# A minibinder against a Brassica replication protein A OB-fold protein

The target is a Brassica protein containing the first OB-fold domain of replication protein A 70 kDa DNA-binding subunit B/D.

Target sequence: MAISRVFFSDLKTGKCSSVVEARLLRYWEARNVKRGWELMWVDMLLVDVNATMMQATISAHRVPRYQERLTAGAMYSMADFDVARCAQNFRLCDSSLMIRFNESTSFDEIDDRSLRCLRKHSGSVTSRS

Starting binder sequence: EEEEEEEERLFERLKRQIRRNLKKSGDSGVSDEEIELLAKFVLFFLQRRGSPFADDDDVEFVITFVFVDGDGDEKPKRIRVVVPLDFSDDD

Modelled complex:
């Protein structure tokens, strides 16, 4: 069965089995110092080829699966994730949605080819070619 | 209404606290936009924490902010922020 590629603007709340290709612009690791530096969660800011930004989160119990594979600036193919509404006070970008990783989520680095995704975050989105 | 004002006060206190911690550590490369982003993340964490952390009242977090600085730079920049959760009386 062929898996179709979609863009962040195509996402709706619920489960998404389609593939999105995106660049990981930045991410945040939160660790609890008083519990042996336990990693609590990871949040990410992603951008697709259409320059649409999307935030994502990985809960603590899933982080070990992905932690060693996170490279800021790298391109990823991601699928099988949950999409939820993002609370207004916690939006990091213009989207009202956010991605949550679940037990089936794939997040695999792909070649940084001639894709025109943004390489860094700023107050304004800027595409470079 | 009152909750929105309390949230705004907390956000402003978080920004001030992050600025103080960065000043103490000597990290001067963090912009005001980055400080706001960090404050939003800490606020987000505190709201998530309130439910699953009922058994642990004294929490201190380190948030590591990772991004690529500059065009074509392959090495990620890592900025660490210590967040103590003592907001009872800020100086």

The binder's second helix lies across target Trp28, Met40, Trp41 and Asp43 and reaches target Phe90 and Leu92. Its first strand pairs, backbone to backbone, with target Tyr27, Glu29, Arg31 and Val33. All structures and binding effects here are computed, not measured.

Each candidate is made from, and compared with, the reference, the best design so far. Residues belong to the binder unless marked as the target's.

(1) Introducing V62E+V66F raises predicted affinity. Both strand positions keep their backbone pairing. Glu62 gives up valine's contact with target Val33 but hydrogen-bonds to target Trp37, while the larger Phe66 covers target Glu29 as well as Tyr27. Either could account for the gain, and the candidate becomes the reference.

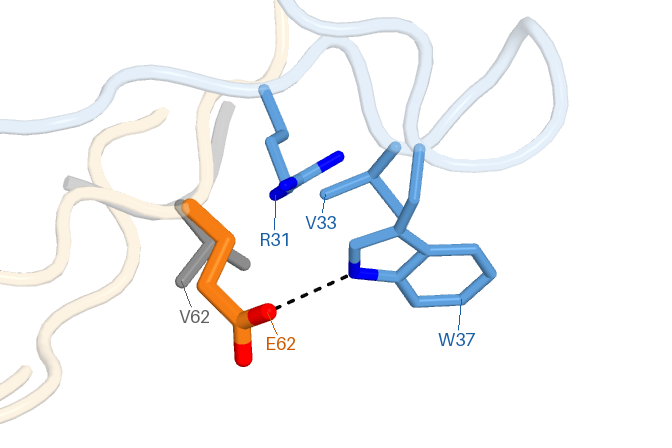
V62E beside target Arg31, Val33 and Trp37, with the old side chain gray, the new one orange and target residues blue. In every panel, a dashed line is a polar contact in that particular model; the description keeps to bonds found in a majority of the models.

(2) As a result of E33D+F53E, predicted affinity decreases. Helix residue Glu33 and loop residue Phe53 only graze target His121 and Asn32, respectively, and their successors make no lasting contact. Such small losses hardly explain the decline.

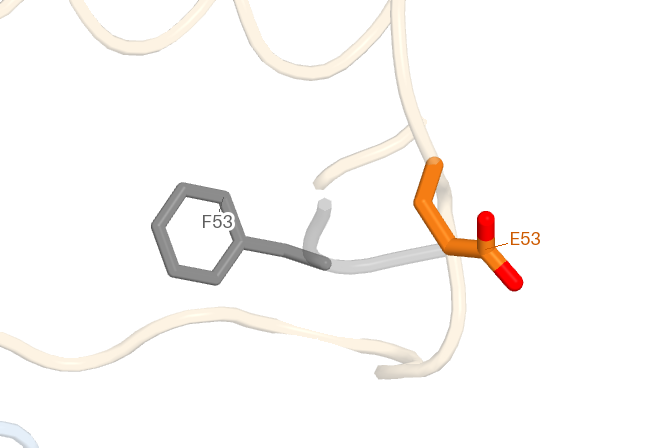
F53E, with the old binder laid onto the new pose and no target residue near enough to draw.

(3) With F44M+T64R+F65M, modelled binding goes down. Met44 keeps target Phe90 but loses target Met98, and Met65 still meets target Trp28. On the strand, Arg64 brings a positive charge close to target Arg31, so repulsion may add to the thinner packing.

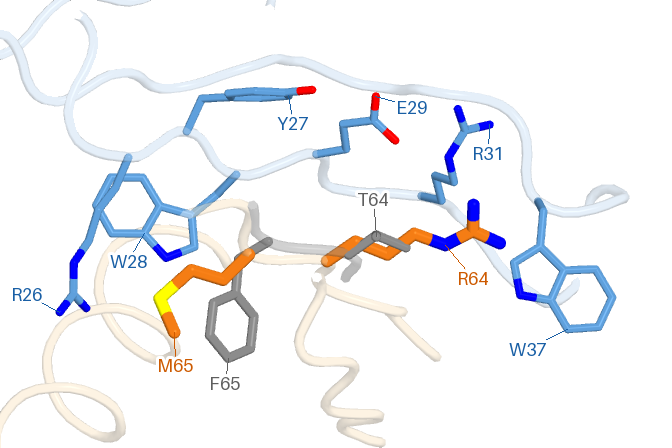
T64R+F65M near target Trp28, Glu29 and Arg31.

(4) Carrying L38M+E62L+F66T, the binder is predicted to bind worse than the reference. In the helix, Met38 lets go of target Trp28. Leu62 cannot hydrogen-bond to target Trp37, and Thr66 falls short of target Glu29. Backbone pairing survives, suggesting that the side chains matter in their own right.

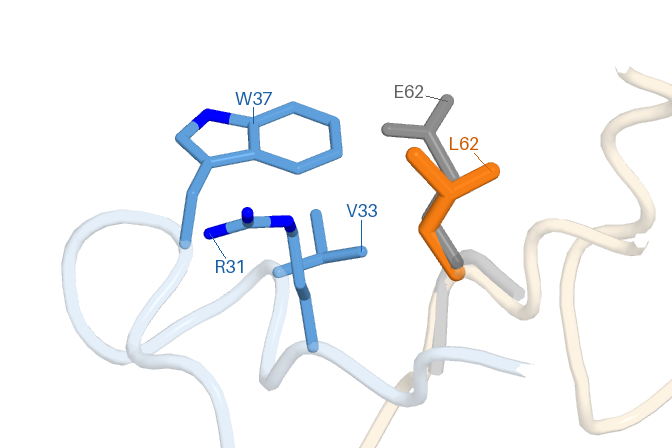
E62L beside target Arg31, Val33 and Trp37.

(5) For E34S+I63Y, computed affinity is greatly diminished. In the reference, Glu34 forms a salt bridge with target Arg26 and Ile63 rests against target Trp28. The candidate cannot be placed reliably, so a lost charge pair or crowding by tyrosine remains conjecture.

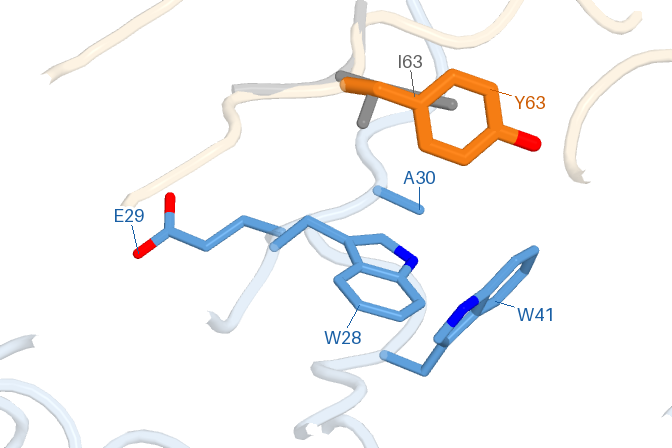
I63Y with target Trp28, Ala30 and Trp41.

(6) Introducing L38M+F45N+R48E into the second helix raises predicted affinity. Asn45 gives up phenylalanine's contact with target Met40, stays against target Trp41 and hydrogen-bonds to target Asp43. Where Arg48 merely brushes target Thr57, Glu48 forms a salt bridge with target Arg100. Met38 loosens contact with target Trp28, so the polar pairings seem the likelier cause. All three are carried forward.

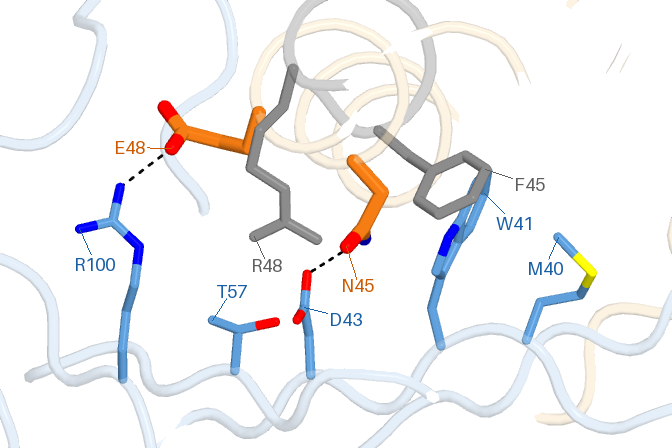
F45N+R48E among target Trp41, Asp43 and Arg100.

(7) As a result of R49A+D58E+F66M, predicted affinity decreases sharply. Ala49 loses arginine's packing against target Trp41. Met66 loses both the contact with target Glu29 and the backbone bond to target Tyr27, and the binder shifts. A new salt bridge from loop residue Glu58 to target Lys34 apparently cannot compensate.

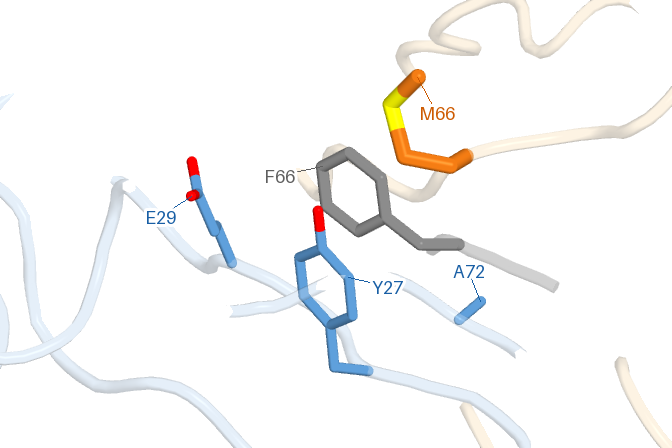
F66M beside target Tyr27, Glu29 and Ala72.

(8) With L43A+E62K, modelled binding goes down steeply. Ala43 still touches target Phe90, and Lys62 keeps its backbone bond and its contact with target Trp37, so these contacts explain little. A positive charge beside target Arg31, or the smaller nonpolar surface of alanine, may be responsible.

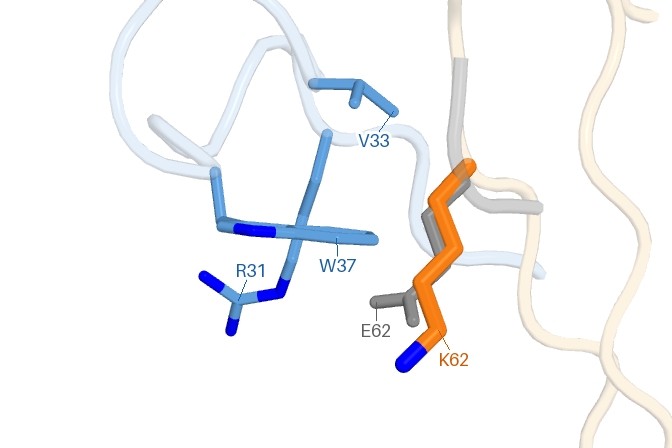
E62K beside target Arg31, Val33 and Trp37.

(9) Carrying E7Q+R49N+F61L, the binder is expected to bind better than the reference. In the first helix, Gln7 trades contact with target Phe90 for a hydrogen bond to target Asn89. Asn49 and Leu61 keep their predecessors' partners, including target Trp41. New hydrogen bonds elsewhere may contribute: Ser31 to target Ser124, Glu34 to target Trp28 and Lys40 to target Arg91. This candidate becomes the reference.

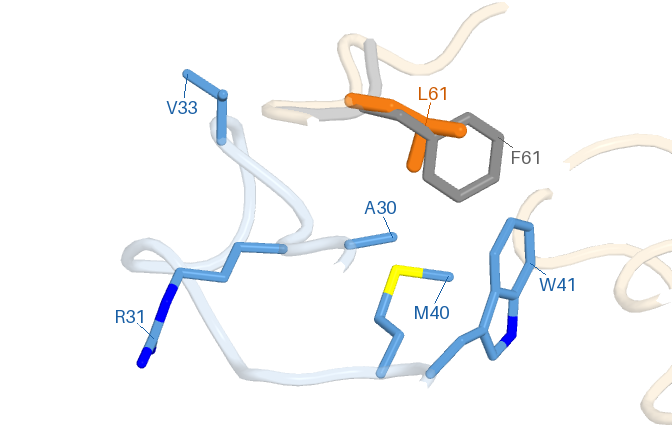
F61L beside target Met40 and Trp41.

(10) For E60Q+I79V, computed affinity is roughly retained. Gln60 loses contact with target Lys34 but keeps the backbone bond to target Val33, which needs no particular side chain. On the second strand, Val79 gives up only a glancing contact with target Val125. The reference stays.

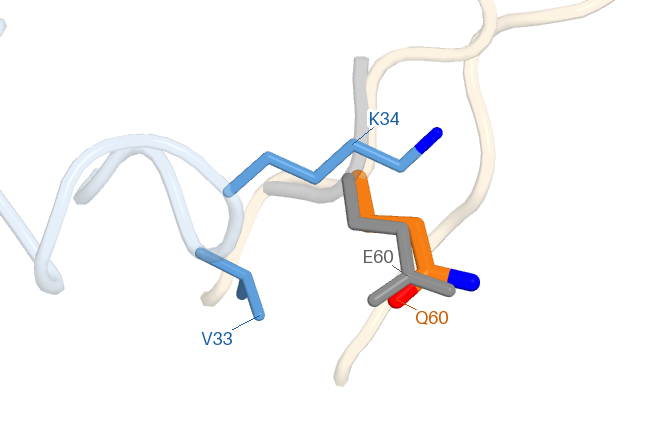
E60Q beside target Val33 and Lys34.

(11) Introducing E34K+F41L lowers predicted affinity. Lys34 turns the salt bridge with target Arg26 into a meeting of like charges and drops the hydrogen bond to target Trp28. Phe41 spans two target strands, at Trp28 to Ala30 and Trp41 to Asp43, and leucine covers less of both. Either helix replacement could be costly.

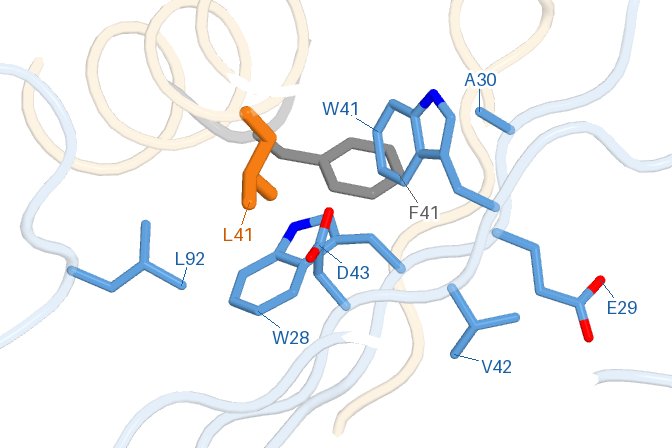
F41L among target Trp28, Trp41, Asp43 and Leu92.

(12) As a result of E33S+N49I+E62S, predicted affinity decreases greatly. The short serines lose hydrogen bonds, position 33 to the backbone of target Ser124 and position 62 to target Trp37. Ile49 only skims target Trp41, against which asparagine packs. These losses probably accumulate.

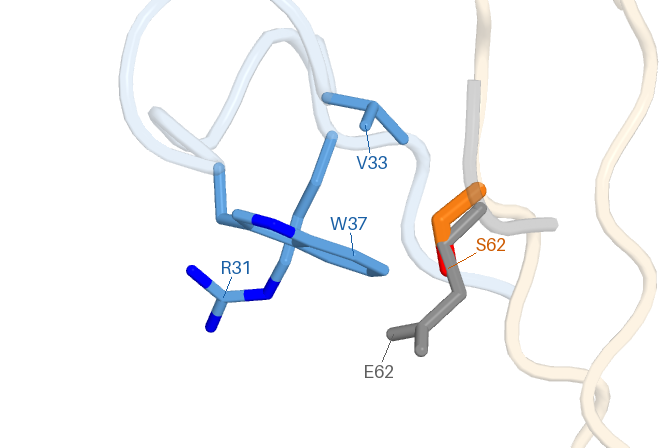
E62S beside target Arg31, Val33 and Trp37.

(13) With F65L+F67Y, modelled binding goes up. Like the phenylalanines they replace on the strand, Leu65 lies against target Arg26, Trp28 and Val125, and Tyr67 against target Val125. Glu34 gains packing against target Trp28, perhaps because leucine leaves more room, but the contacts offer no firm explanation. Both replacements are kept.

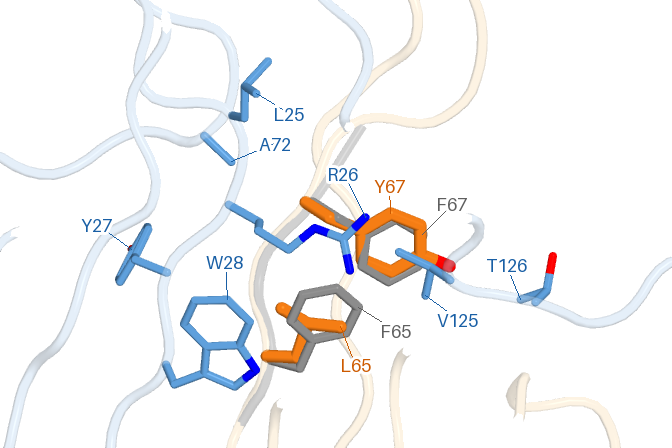
F65L+F67Y near target Arg26, Trp28 and Val125.

(14) Carrying F41L+F44Y, the binder is predicted to bind worse than the reference. Tyr44 exchanges contact with target Thr57 for a hydrogen bond to target Arg100. Leu41 reaches target Leu92 but again loses target Glu29, Ala30, Trp41 and Val42. The repetition points to the missing ring, although F41L is not tested alone.

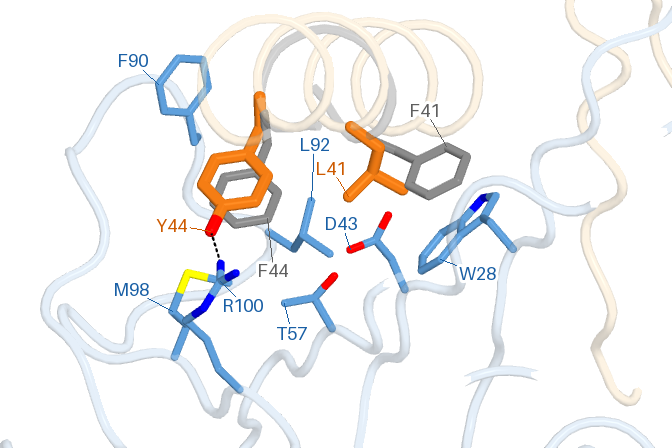
F41L+F44Y among target Trp28, Asp43, Phe90 and Arg100.

(15) For K40A+D58G, computed affinity is greatly diminished. Ala40 touches target Phe90 but cannot make lysine's hydrogen bond to the backbone of target Arg91. Gly58 loses a hydrogen bond to target Lys34 and may loosen its loop. The binder shifts, and Gly29 and Ser31 lose bonds to the target's Ser124 to Ser127 stretch.

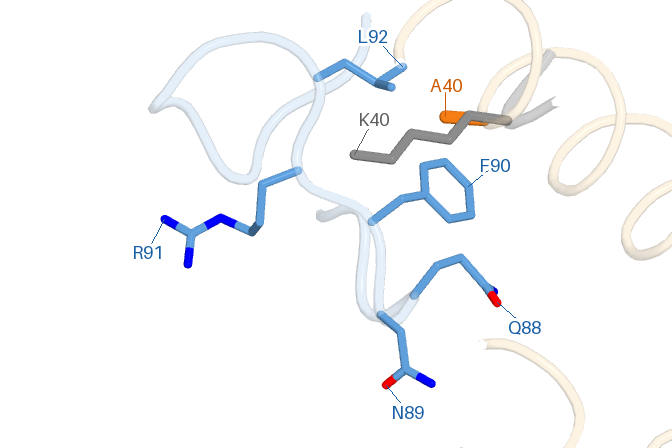
K40A near target Phe90, Arg91 and Leu92.

(16) Introducing F41S+V42I lowers predicted affinity sharply. Ser41 offers a hydrogen bond to target Asp43 in place of the ring's broad packing, and the binder shifts. Ile42, like valine, scarcely reaches target Trp41, so the loss of Phe41 is the likelier cause.

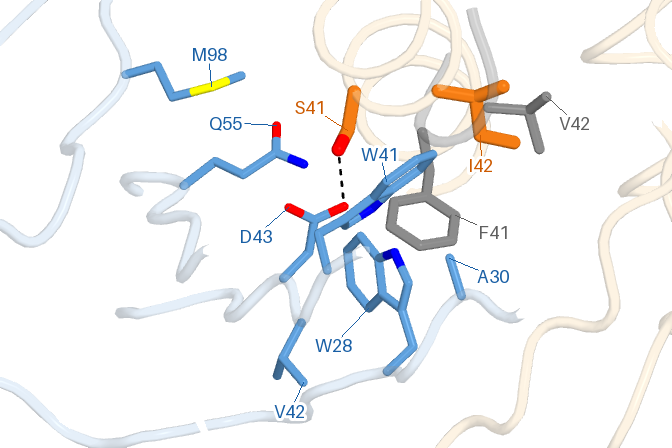
F41S+V42I among target Trp28, Trp41 and Asp43.

The best design is candidate 13, which carries E7Q+L38M+F45N+R48E+R49N+F61L+V62E+F65L+V66F+F67Y. It is predicted to bind far better than the starting binder, and its interface is modelled with confidence.

Final binder sequence: EEEEEEQERLFERLKRQIRRNLKKSGDSGVSDEEIELMAKFVLFNLQENGSPFADDDDVELEITLFYVDGDGDEKPKRIRVVVPLDFSDDD

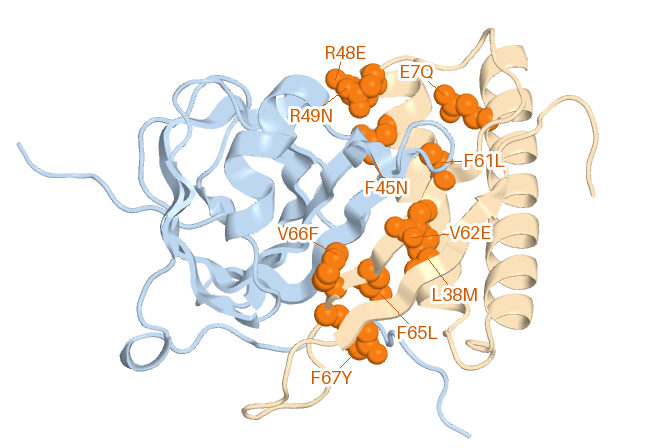
The final complex, with the target pale blue, the binder pale orange and side chains that differ from the start as orange spheres.

The predictions favor a helix with an aromatic center and polar surroundings matched to the target, though grouped replacements leave each position's share an inference. Phe41 covers the sheet around target Trp28 and Trp41, and Phe44 meets target Phe90 and Met98. Acidic side chains at 34 and 48 pair with target Arg26 and Arg100. Hydrogen-bond donors at 40 and 45 serve the backbone of target Arg91 and target Asp43, respectively.

Along the strand, the predictions favor intact backbone pairing at 60, 62, 64 and 66, with glutamate at 62 beside target Trp37 and an aromatic ring at 66 over target Tyr27. Leucine suffices at 61 and 65, and glutamine is tolerated at 60. They disfavor designs that put positive charge at 34, 62 or 64 near the target's arginines, shrink the rings at 41 or 66, or strip the side chains from 40 and 58 together.